Scientist: The target is addiction module antidote protein: MTETTHKNTIEQVNGLTEIAEYMQDEELTTALTFIAKIILKPDIPLNVATVEIVRLQAIAAKMSFRATWMANVDKNDRGKKNIYYTAAEAINNLVSALKYTIR

The starting antibody Fv, with each chain numbered sequentially, is: VH: QVQLVQSGAEVKKPGASVKVSCKASGYDFDDYYMHWVRQAPGQGLEWMGYILPVLGRTKYAQNFQDRVTMTRDTSISTAYMELSRLRSDDTAVYYCARLVWGGRRDRRDYWGQGTTVTVSS VL: DIVMSQSPSSLSASVGDRVTITCKSSQSLYFKPSGRNLLAWYQQKPGKSPKLLIYWASNRASGVPDRFSGSGSGTDFTLTISSLQPEDFATYYCQQRSLGLTFGQGTKLEIK

Co-folded model of the target and the binder:
């Protein structure tokens, strides 16, 4: 709602986009570009924002699964496991911020 | 009918800069990475970098890191590539391209027609 | 930095021939989380923009004839043209997308 809160939300999207590029995750990058378009406009359509929040929640669940899968398949990818857990946590924090802002 | 239309040919002297434009149509410009690739006469393809228009995020190839700047104007769906401190071996055709990412929304590349930049003394 | 090496640098072939072009990367292009090899093949004719043929090592791009196929994994990749047509004489490039983007030096395919 405040200019500072809006700026922090954009910074979170930018940071997540960097993570998504590193992970080569097209679905996350797609969702983040749609969210960026929404938060860069002053009037967020509620129905559009709600659909994108649900999409982000589904992606967070997939990231948690990928983190578990990486731990079970290849212990040498420990850094990649950490980034998937970090991504899921960051997505959930962004979802919480968006739900507060849209209310 | 995705289209990428680039600015016209340029002739420059060593030490100058060039700025090539790429106007996109037929799709949502903000949502897709725009890449820049060049090709010197008789040579292969060389990737220069990309920009994500919605955020203005860039990544540059290491060889161009200190001389290239990629920007965009989302209001006119146009991407720009500026190369500074030009040398004669920067003579090339410069392409913008929306390269396939994979996944559901991206099954085909789209390339601009190319912009010839000639650097001569 | 991933180095891409193509072989051969050039070759001559006749219409109807089966042609194989190879590409070797200095590092594995296999991306374990997606199970994909981040390798593409391009065709370029003189004076024209490059045309994507294959992405993810083996997936044909939209509108590409089925005589073009890609195979391989890890560091070794192959483009096969099963029966050359007159329009297939061009230069072919492989491209990695694992760490930035890097093209191979190209393979020029000429009519015999």
């Amino acid at each position: 709602m405040t200019e500072t809160t809006h700026k922090n939300t954009i910074e979170q999207v930018n940071g997540l986009t960097e993570i998504a590029e590193y992970m080569q995750d097209e679905e996350l990058t797609t969702a983040l570009t749609f969210i960026a378009k929404i938060i860069l406009k002053p009037d967020i359509p509620l129905n559009v924002a709600t659909v994108e929040i649900v999409r982000l929640q589904a992606i967070a669940a997939k990231m948690s699964f990928r983190a578990t899968w990486m731990a079970n398949v290849d212990k040498n990818d420990r850094g990649k496991k950490n980034i998937y857990y970090t991504a899921a946590e960051a997505i959930n924090n962004l979802v919480s911020a968006l739900k507060y802002t849209i209310r | 009918q995705v289209q990428l239309v680039q600015s016209g040919a340029e002739v420059k002297k060593p030490g100058a800069s060039v700025k090539v434009s790429c106007k996109a149509s037929g799709y949502d410009f903000d949502d897709y990475y725009m890449h820049w690739v060049r090709q010197a006469p008789g040579q292969g393809l060389e990737w220069m970098g990309y920009i994500l228009p919605v955020l203005g995020r860039t990544k540059y190839a290491q060889n161009f890191q200190d001389r290239v700047t990629m920007t965009r104007d989302t209001s006119i769906s146009t991407a720009y590539m500026e190369l500074s401190r030009l040398r004669s071996d920067d003579t090339a055709v410069y392409y913008c391209a929306r390269l396939v990412w994979g996944g559901r929304r991206d099954r085909r590349d789209y390339w601009g027609q190319g912009t010839t930049v000639t650097v001569s003394s | 930095d991933i180095v891409m090496s193509q072989s051969p640098s050039s070759l001559s072939a006749s219409v109807g021939d089966r042609v194989t072009i190879t590409c070797k990367s200095s590092q594995s292009l296999y991306f374990k989380p997606s199970g994909r090899n981040l390798l593409a093949w391009y065709q370029q004719k003189p004076g024209k923009s490059p045309k994507l043929l294959i992405y993810w090592a083996s997936n044909r791009a939209s509108g590409v004839p089925d005589r073009f196929s890609g195979s391989g994994s890890g560091t070794d990749f192959t483009l096969t043209i099963s029966s050359l047509q007159p329009e297939d004489f061009a230069t072919y490039y492989c491209q990695q997308r694992s760490l930035g983007l890097t093209f191979g030096q190209g393979t020029k395919l000429e009519i015999k």

All structures and binding outcomes here are computed predictions, not experimental measurements.

What happens with heavy p.Arg57Asn, heavy p.Arg105Asn and light p.Ser98Thr together?

Colleague: That variant ranks far worse than the start. Heavy Arg57, in CDR-H2, originally lies along target Asn14, Thr17 and Glu18 and forms a salt bridge with Glu21. Heavy Arg105, in CDR-H3, pairs with target Glu26 and hydrogen-bonds to Thr30, while light Ser98 has no lasting contact. The variant has no reliable placement. Losing positive charges opposite glutamates is a plausible cause, though the mutations cannot be separated.

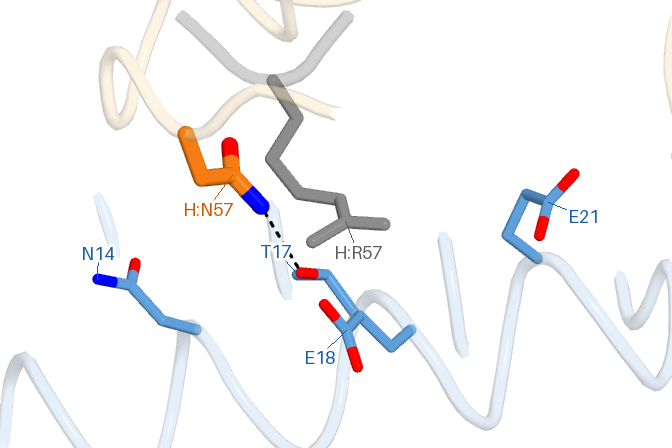
Heavy p.Arg57Asn, with the old side chain gray, the new one orange, and target Asn14, Thr17, Glu18 and Glu21 blue. Here and below, any dashes link polar atoms that lie close in one sampled model; the description keeps to bonds found in a majority of the models.

Scientist: What about light p.Ser34Tyr, p.Leu38Tyr and p.Gly100Leu on the starting design?

Colleague: This ranks better and becomes the working design. In CDR-L1, light Tyr34 reaches target Met23, Asp25 and Tyr84 and hydrogen-bonds to Asp25, where serine had no stable contact. Light Tyr38 keeps leucine's contact with target Gln24 and adds a hydrogen bond to the Met23 backbone. Light position 100 stays unengaged. The tyrosines' reach and hydroxyls probably help, but the gain belongs to the set.

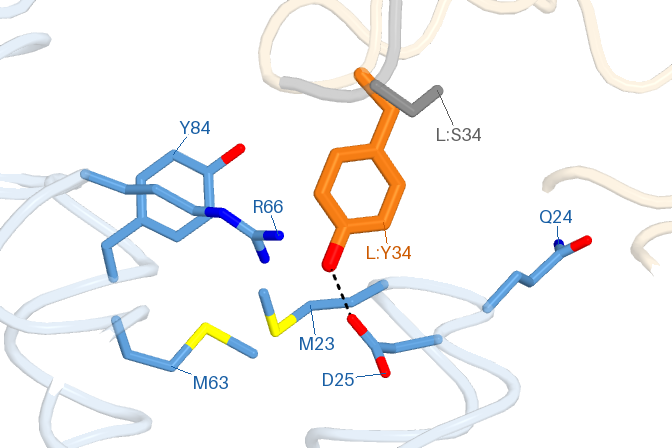
Light p.Ser34Tyr with target residues including Met23, Asp25 and Tyr84.

Scientist: How does heavy p.Leu99Arg, in CDR-H3, fare?

Colleague: It ranks about the same and is not kept. Neither side chain engages the target steadily, so the new charge has no partner there. A backbone hydrogen bond appears between heavy Trp101 and target Thr30, without evident benefit.

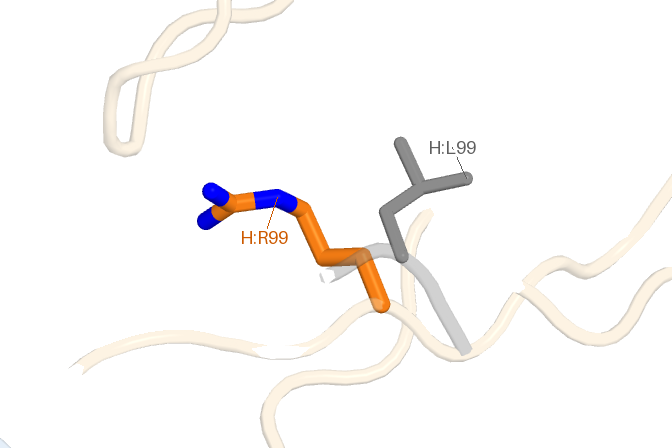
Heavy p.Leu99Arg, with the old binder overlaid on the new pose and no target residue near enough to draw.

Scientist: And light p.Ser98Asp, in CDR-L3?

Colleague: Predicted binding is far weaker, so serine stays. It only grazes target Gln24, yet with aspartate the complex cannot be modelled with confidence. That faint contact does not explain the loss, though added negative charge may be unwelcome near this acidic stretch of the target.

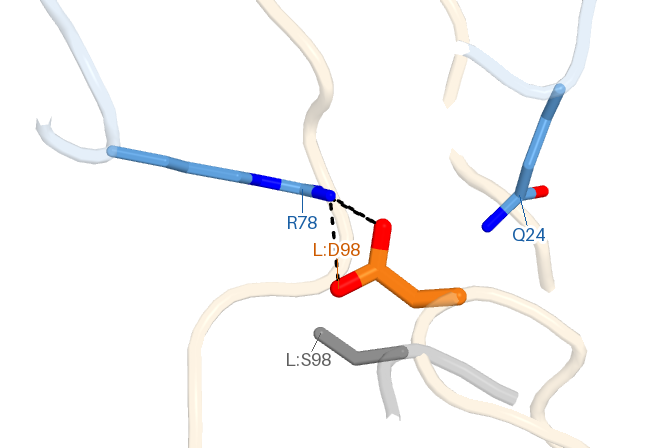
Light p.Ser98Asp with target Gln24 and Arg78.

Scientist: What does light p.Tyr34Lys do?

Colleague: The ranking hardly moves, and the working design keeps tyrosine. Lysine gives up the ring's contacts with target Met23 and Tyr84 but stays against Asp25, replacing the hydrogen bond with a salt bridge. Charge pairing seems to make up for the lost packing.

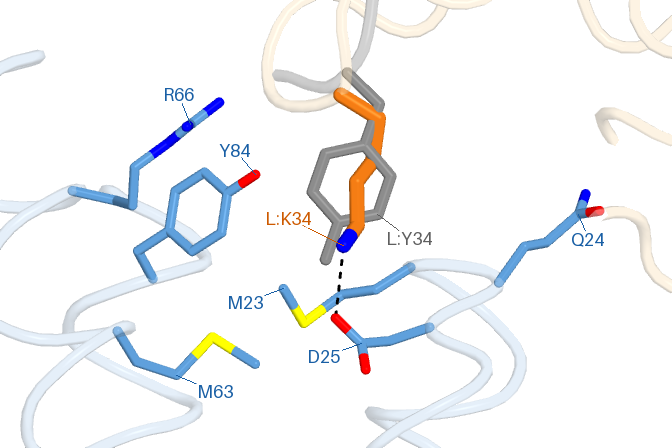
Light p.Tyr34Lys with target residues including Met23, Asp25 and Tyr84.

Scientist: Suppose heavy p.Arg57Asn comes with heavy p.Arg104Tyr and light p.Arg97Thr?

Colleague: The combination ranks far worse and is dropped. In the working design, heavy Arg57 forms salt bridges with target Glu18 and Glu21, while heavy Arg104 and light Arg97 use their backbones to bond to target Glu26 and Gln24, respectively. No dependable pose emerges afterward. Stripping arginines from a binder facing an acidic surface may be the trouble, but no single mutation can be blamed.

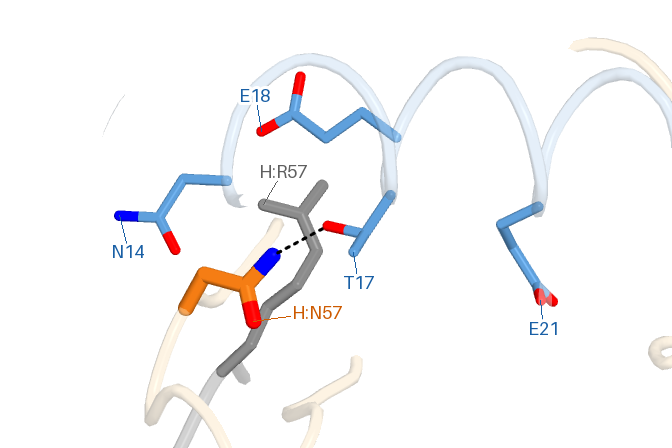
Heavy p.Arg57Asn with target Asn14, Thr17, Glu18 and Glu21.

Scientist: What about heavy p.Tyr50Lys, in CDR-H2?

Colleague: It is predicted to bind far more weakly, so tyrosine remains. Heavy Tyr50 rests against target Glu21 and hydrogen-bonds to it. Lysine might look like a natural partner for glutamate, but the variant's placement is uncertain. Perhaps this site cannot accommodate a long, charged side chain.

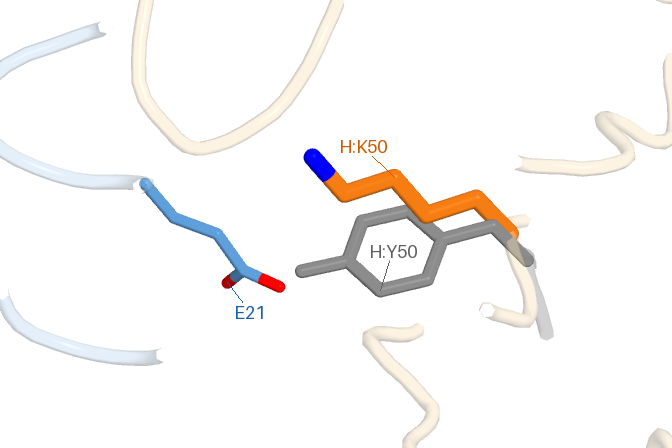
Heavy p.Tyr50Lys with target Glu21.

Scientist: What about light p.Phe31Tyr, in CDR-L1?

Colleague: It is predicted to bind more tightly and joins the working design. Phenylalanine lies against target Tyr22 and Met23, whereas tyrosine meets Asp25 and hydrogen-bonds to it. Elsewhere, light Pro33 gains contact with target Arg66, light Tyr34 reaches target Lys62, and the light Leu100 backbone bonds to target Gln24. A hydroxyl is a good donor for a carboxylate, and it may help settle the surrounding loops.

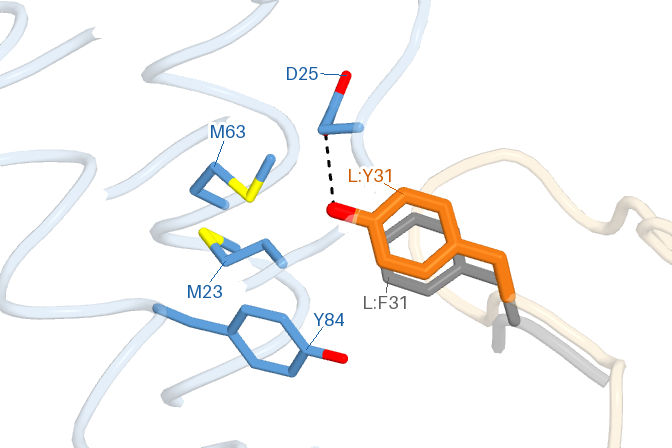
Light p.Phe31Tyr with target Met23, Asp25, Met63 and Tyr84, the old binder overlaid on the new pose.

Scientist: How do heavy p.Asp31Trp, heavy p.Tyr33Ala and light p.Pro33Asn do together?

Colleague: They rank far worse, and none is carried forward. In CDR-H1, heavy Asp31 has a salt bridge with target Lys37, and heavy Tyr33 hydrogen-bonds to target Glu21 and touches Thr29. Light Pro33 nestles against target Met63, Arg66 and Tyr84. The variant removes a charge and both rings at once and yields no trustworthy pose, so each mutation's share is unknown.

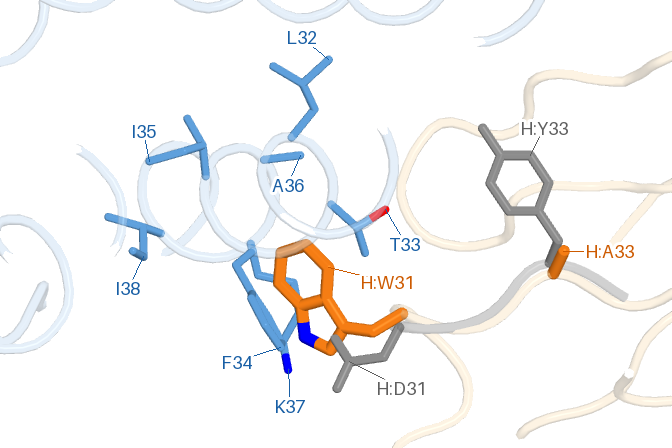
Heavy p.Asp31Trp and p.Tyr33Ala with target Leu32 through Ile38, the variant overlaid on the earlier pose.

Scientist: And light p.Tyr38Phe?

Colleague: Modelled binding is far weaker, so tyrosine is retained. In the working design its ring contacts target Glu26; phenylalanine meets Gln24 instead, and the pose shifts. Heavy Trp101 and Gly102 lose hydrogen bonds to target Thr29 and Thr30, although other heavy-chain contacts appear. Only a hydroxyl is removed, and it has no hydrogen bond to the target at this stage, so its role may be indirect.

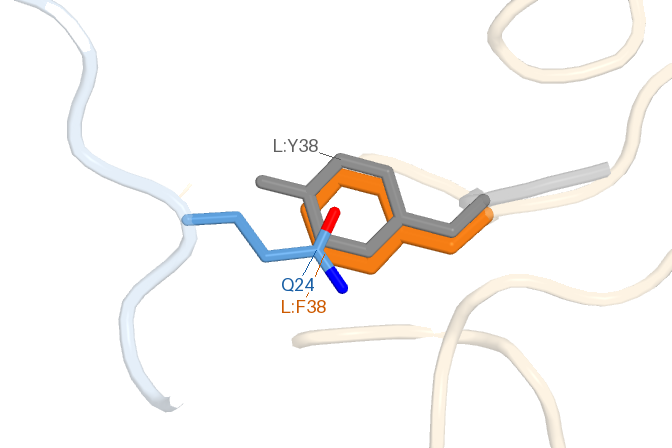
Light p.Tyr38Phe with target Gln24, the old binder overlaid on the new pose.

Scientist: What happens with heavy p.Arg57Ser alone?

Colleague: It ranks far worse and is set aside. Arginine spans target Thr17, Glu18 and Glu21, with a hydrogen bond to Asn14 and a salt bridge to Glu21. Serine leaves no convincing binding arrangement. This isolates the position and suggests that length and positive charge matter, consistent with both asparagine-containing variants.

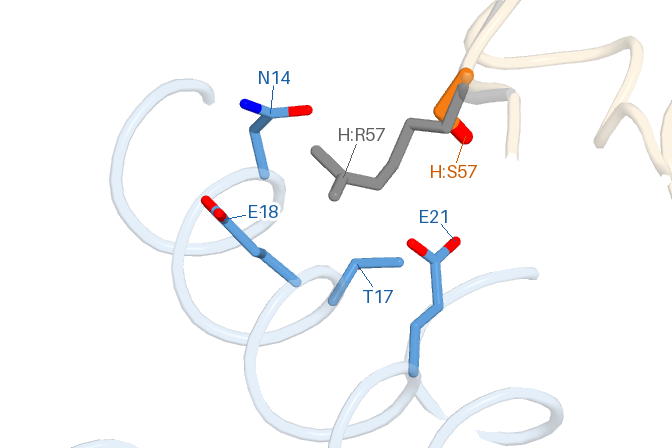
Heavy p.Arg57Ser with target Asn14, Thr17, Glu18 and Glu21, the variant overlaid on the earlier pose.

Scientist: How about light p.Tyr31Trp?

Colleague: Expected binding is far weaker, and tyrosine stays. Tryptophan gives up target Asp25, bonding to the Met23 backbone and leaning on Lys80 and Ile83. The pose moves, and despite some new contacts, heavy Trp101 and Gly102 again lose their bonds to target Thr29 and Thr30. The larger ring appears to find its own niche at the expense of the wider interface.

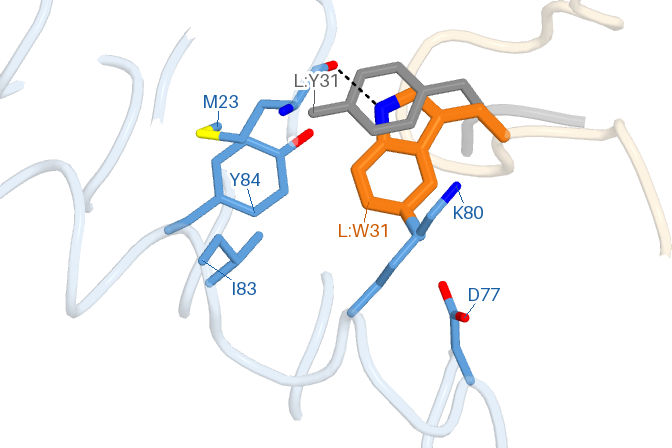
Light p.Tyr31Trp with target residues including Met23, Lys80 and Ile83, the old binder overlaid on the new pose.

Scientist: What of heavy p.Gly102Ser and p.Gly103Pro with light p.Arg97Asn?

Colleague: The ranking is essentially level, so the working design stands. The glycines' backbones bond to target Glu26, Glu27 and Thr30. Afterward, heavy Ser102 simply touches target Thr30, and heavy Pro103 has no persistent contact. Light position 97 loses a marginal contact with target Glu26, and light Leu100 loses its bond to target Gln24. The contacts do not explain why this costs so little.

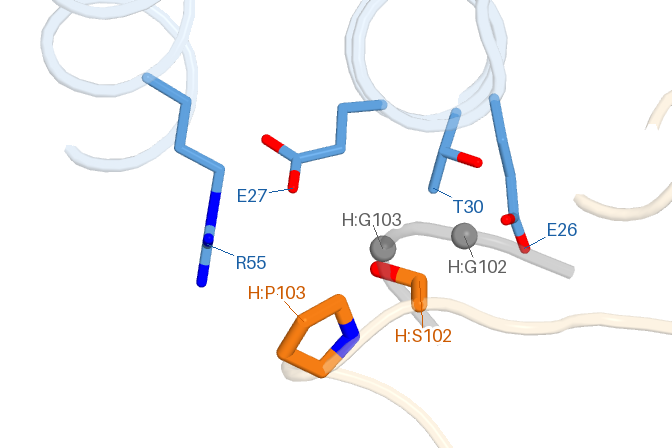
Heavy p.Gly102Ser and p.Gly103Pro with target Glu26, Glu27, Thr30 and Arg55.

Scientist: And heavy p.Leu55Ser, in CDR-H2?

Colleague: That ranks far worse and is not adopted. Leucine sits against target Thr17 and Ala36, both in helices, while serine holds neither. Nearby, heavy Arg57 loses its hydrogen bond to target Asn14 and its packing against Glu21. The nonpolar bulk probably fills this patch and supports its neighbour.

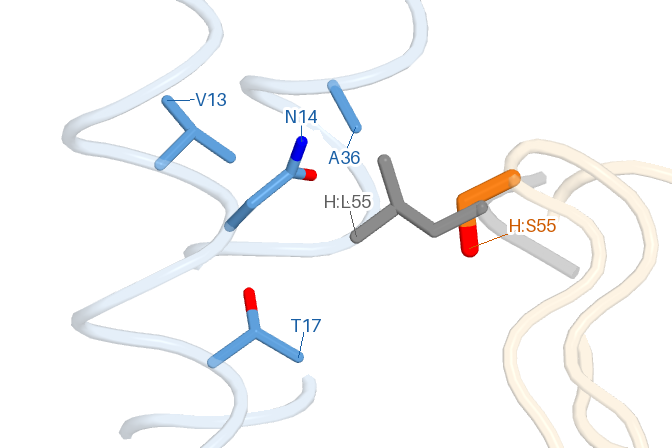
Heavy p.Leu55Ser with target Val13, Asn14, Thr17 and Ala36.

Scientist: What does heavy p.Tyr50Asn do?

Colleague: Predicted binding is about unchanged, and tyrosine is kept. Asparagine loses the contact and hydrogen bond with target Glu21, and heavy Tyr33 and Gly102 lose contacts with target Thr29 and Thr30. Tyrosine thus seems dispensable here, which suggests the earlier penalty comes from introducing lysine.

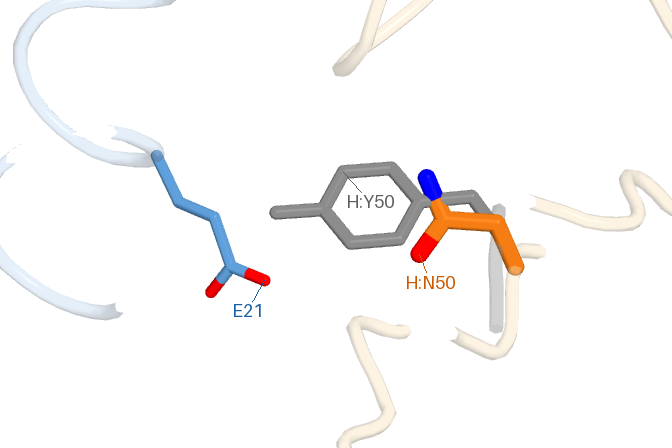
Heavy p.Tyr50Asn with target Glu21.

Scientist: How does heavy p.Asp28Glu, in CDR-H1, compare?

Colleague: It ranks about equally, so aspartate remains. Either acid forms a salt bridge with target Lys37, whose flexible side chain presumably accommodates the extra length.

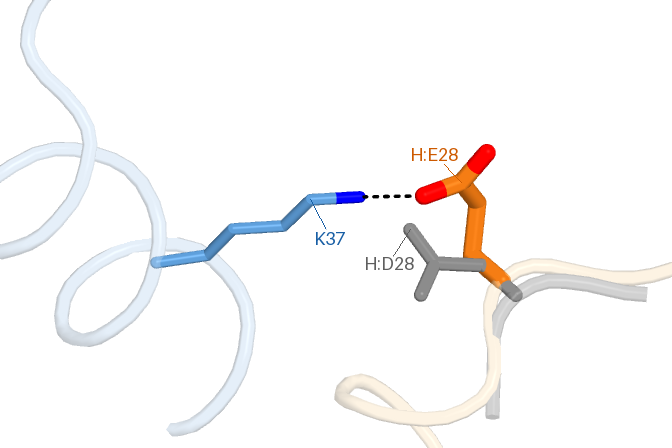
Heavy p.Asp28Glu with target Lys37.

Scientist: Which design is best overall?

Colleague: The one carrying light p.Phe31Tyr, p.Ser34Tyr, p.Leu38Tyr and p.Gly100Leu, with the heavy chain unchanged. It ranks far better than the start, and its interface is predicted with moderate confidence: VH: QVQLVQSGAEVKKPGASVKVSCKASGYDFDDYYMHWVRQAPGQGLEWMGYILPVLGRTKYAQNFQDRVTMTRDTSISTAYMELSRLRSDDTAVYYCARLVWGGRRDRRDYWGQGTTVTVSS VL: DIVMSQSPSSLSASVGDRVTITCKSSQSLYYKPYGRNYLAWYQQKPGKSPKLLIYWASNRASGVPDRFSGSGSGTDFTLTISSLQPEDFATYYCQQRSLLLTFGQGTKLEIK

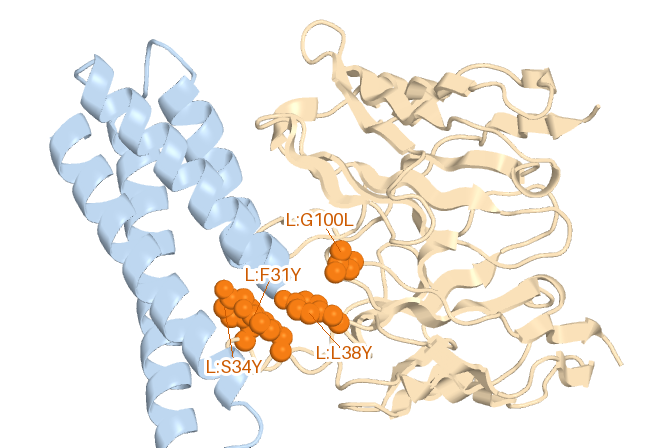
The final complex, with the target pale blue, the binder pale orange and side chains that differ from the start as orange spheres.

Scientist: So what does this target want from a binder?

Colleague: The predictions favor hydrogen-bond donors and well-placed positive charge facing the acidic stretch from target Glu18 to Glu27. On the light chain, that means tyrosine at 31 for target Asp25, tyrosine at 38, and tyrosine or lysine at 34. On the heavy chain, they favor arginine at 57 for target Glu21 and nonpolar leucine at 55 against target Thr17 and Ala36. Either acid at heavy 28 pairs with target Lys37. Heavy Asp31 and Tyr33 look worth keeping, though neither is changed alone.

The predictions disfavor short polar residues at heavy 55 or 57, lysine at heavy 50 and aspartate at light 98. Even modest aromatic swaps need care: tryptophan at light 31 and phenylalanine at light 38 both shift the modelled pose and cost CDR-H3 hydrogen bonds.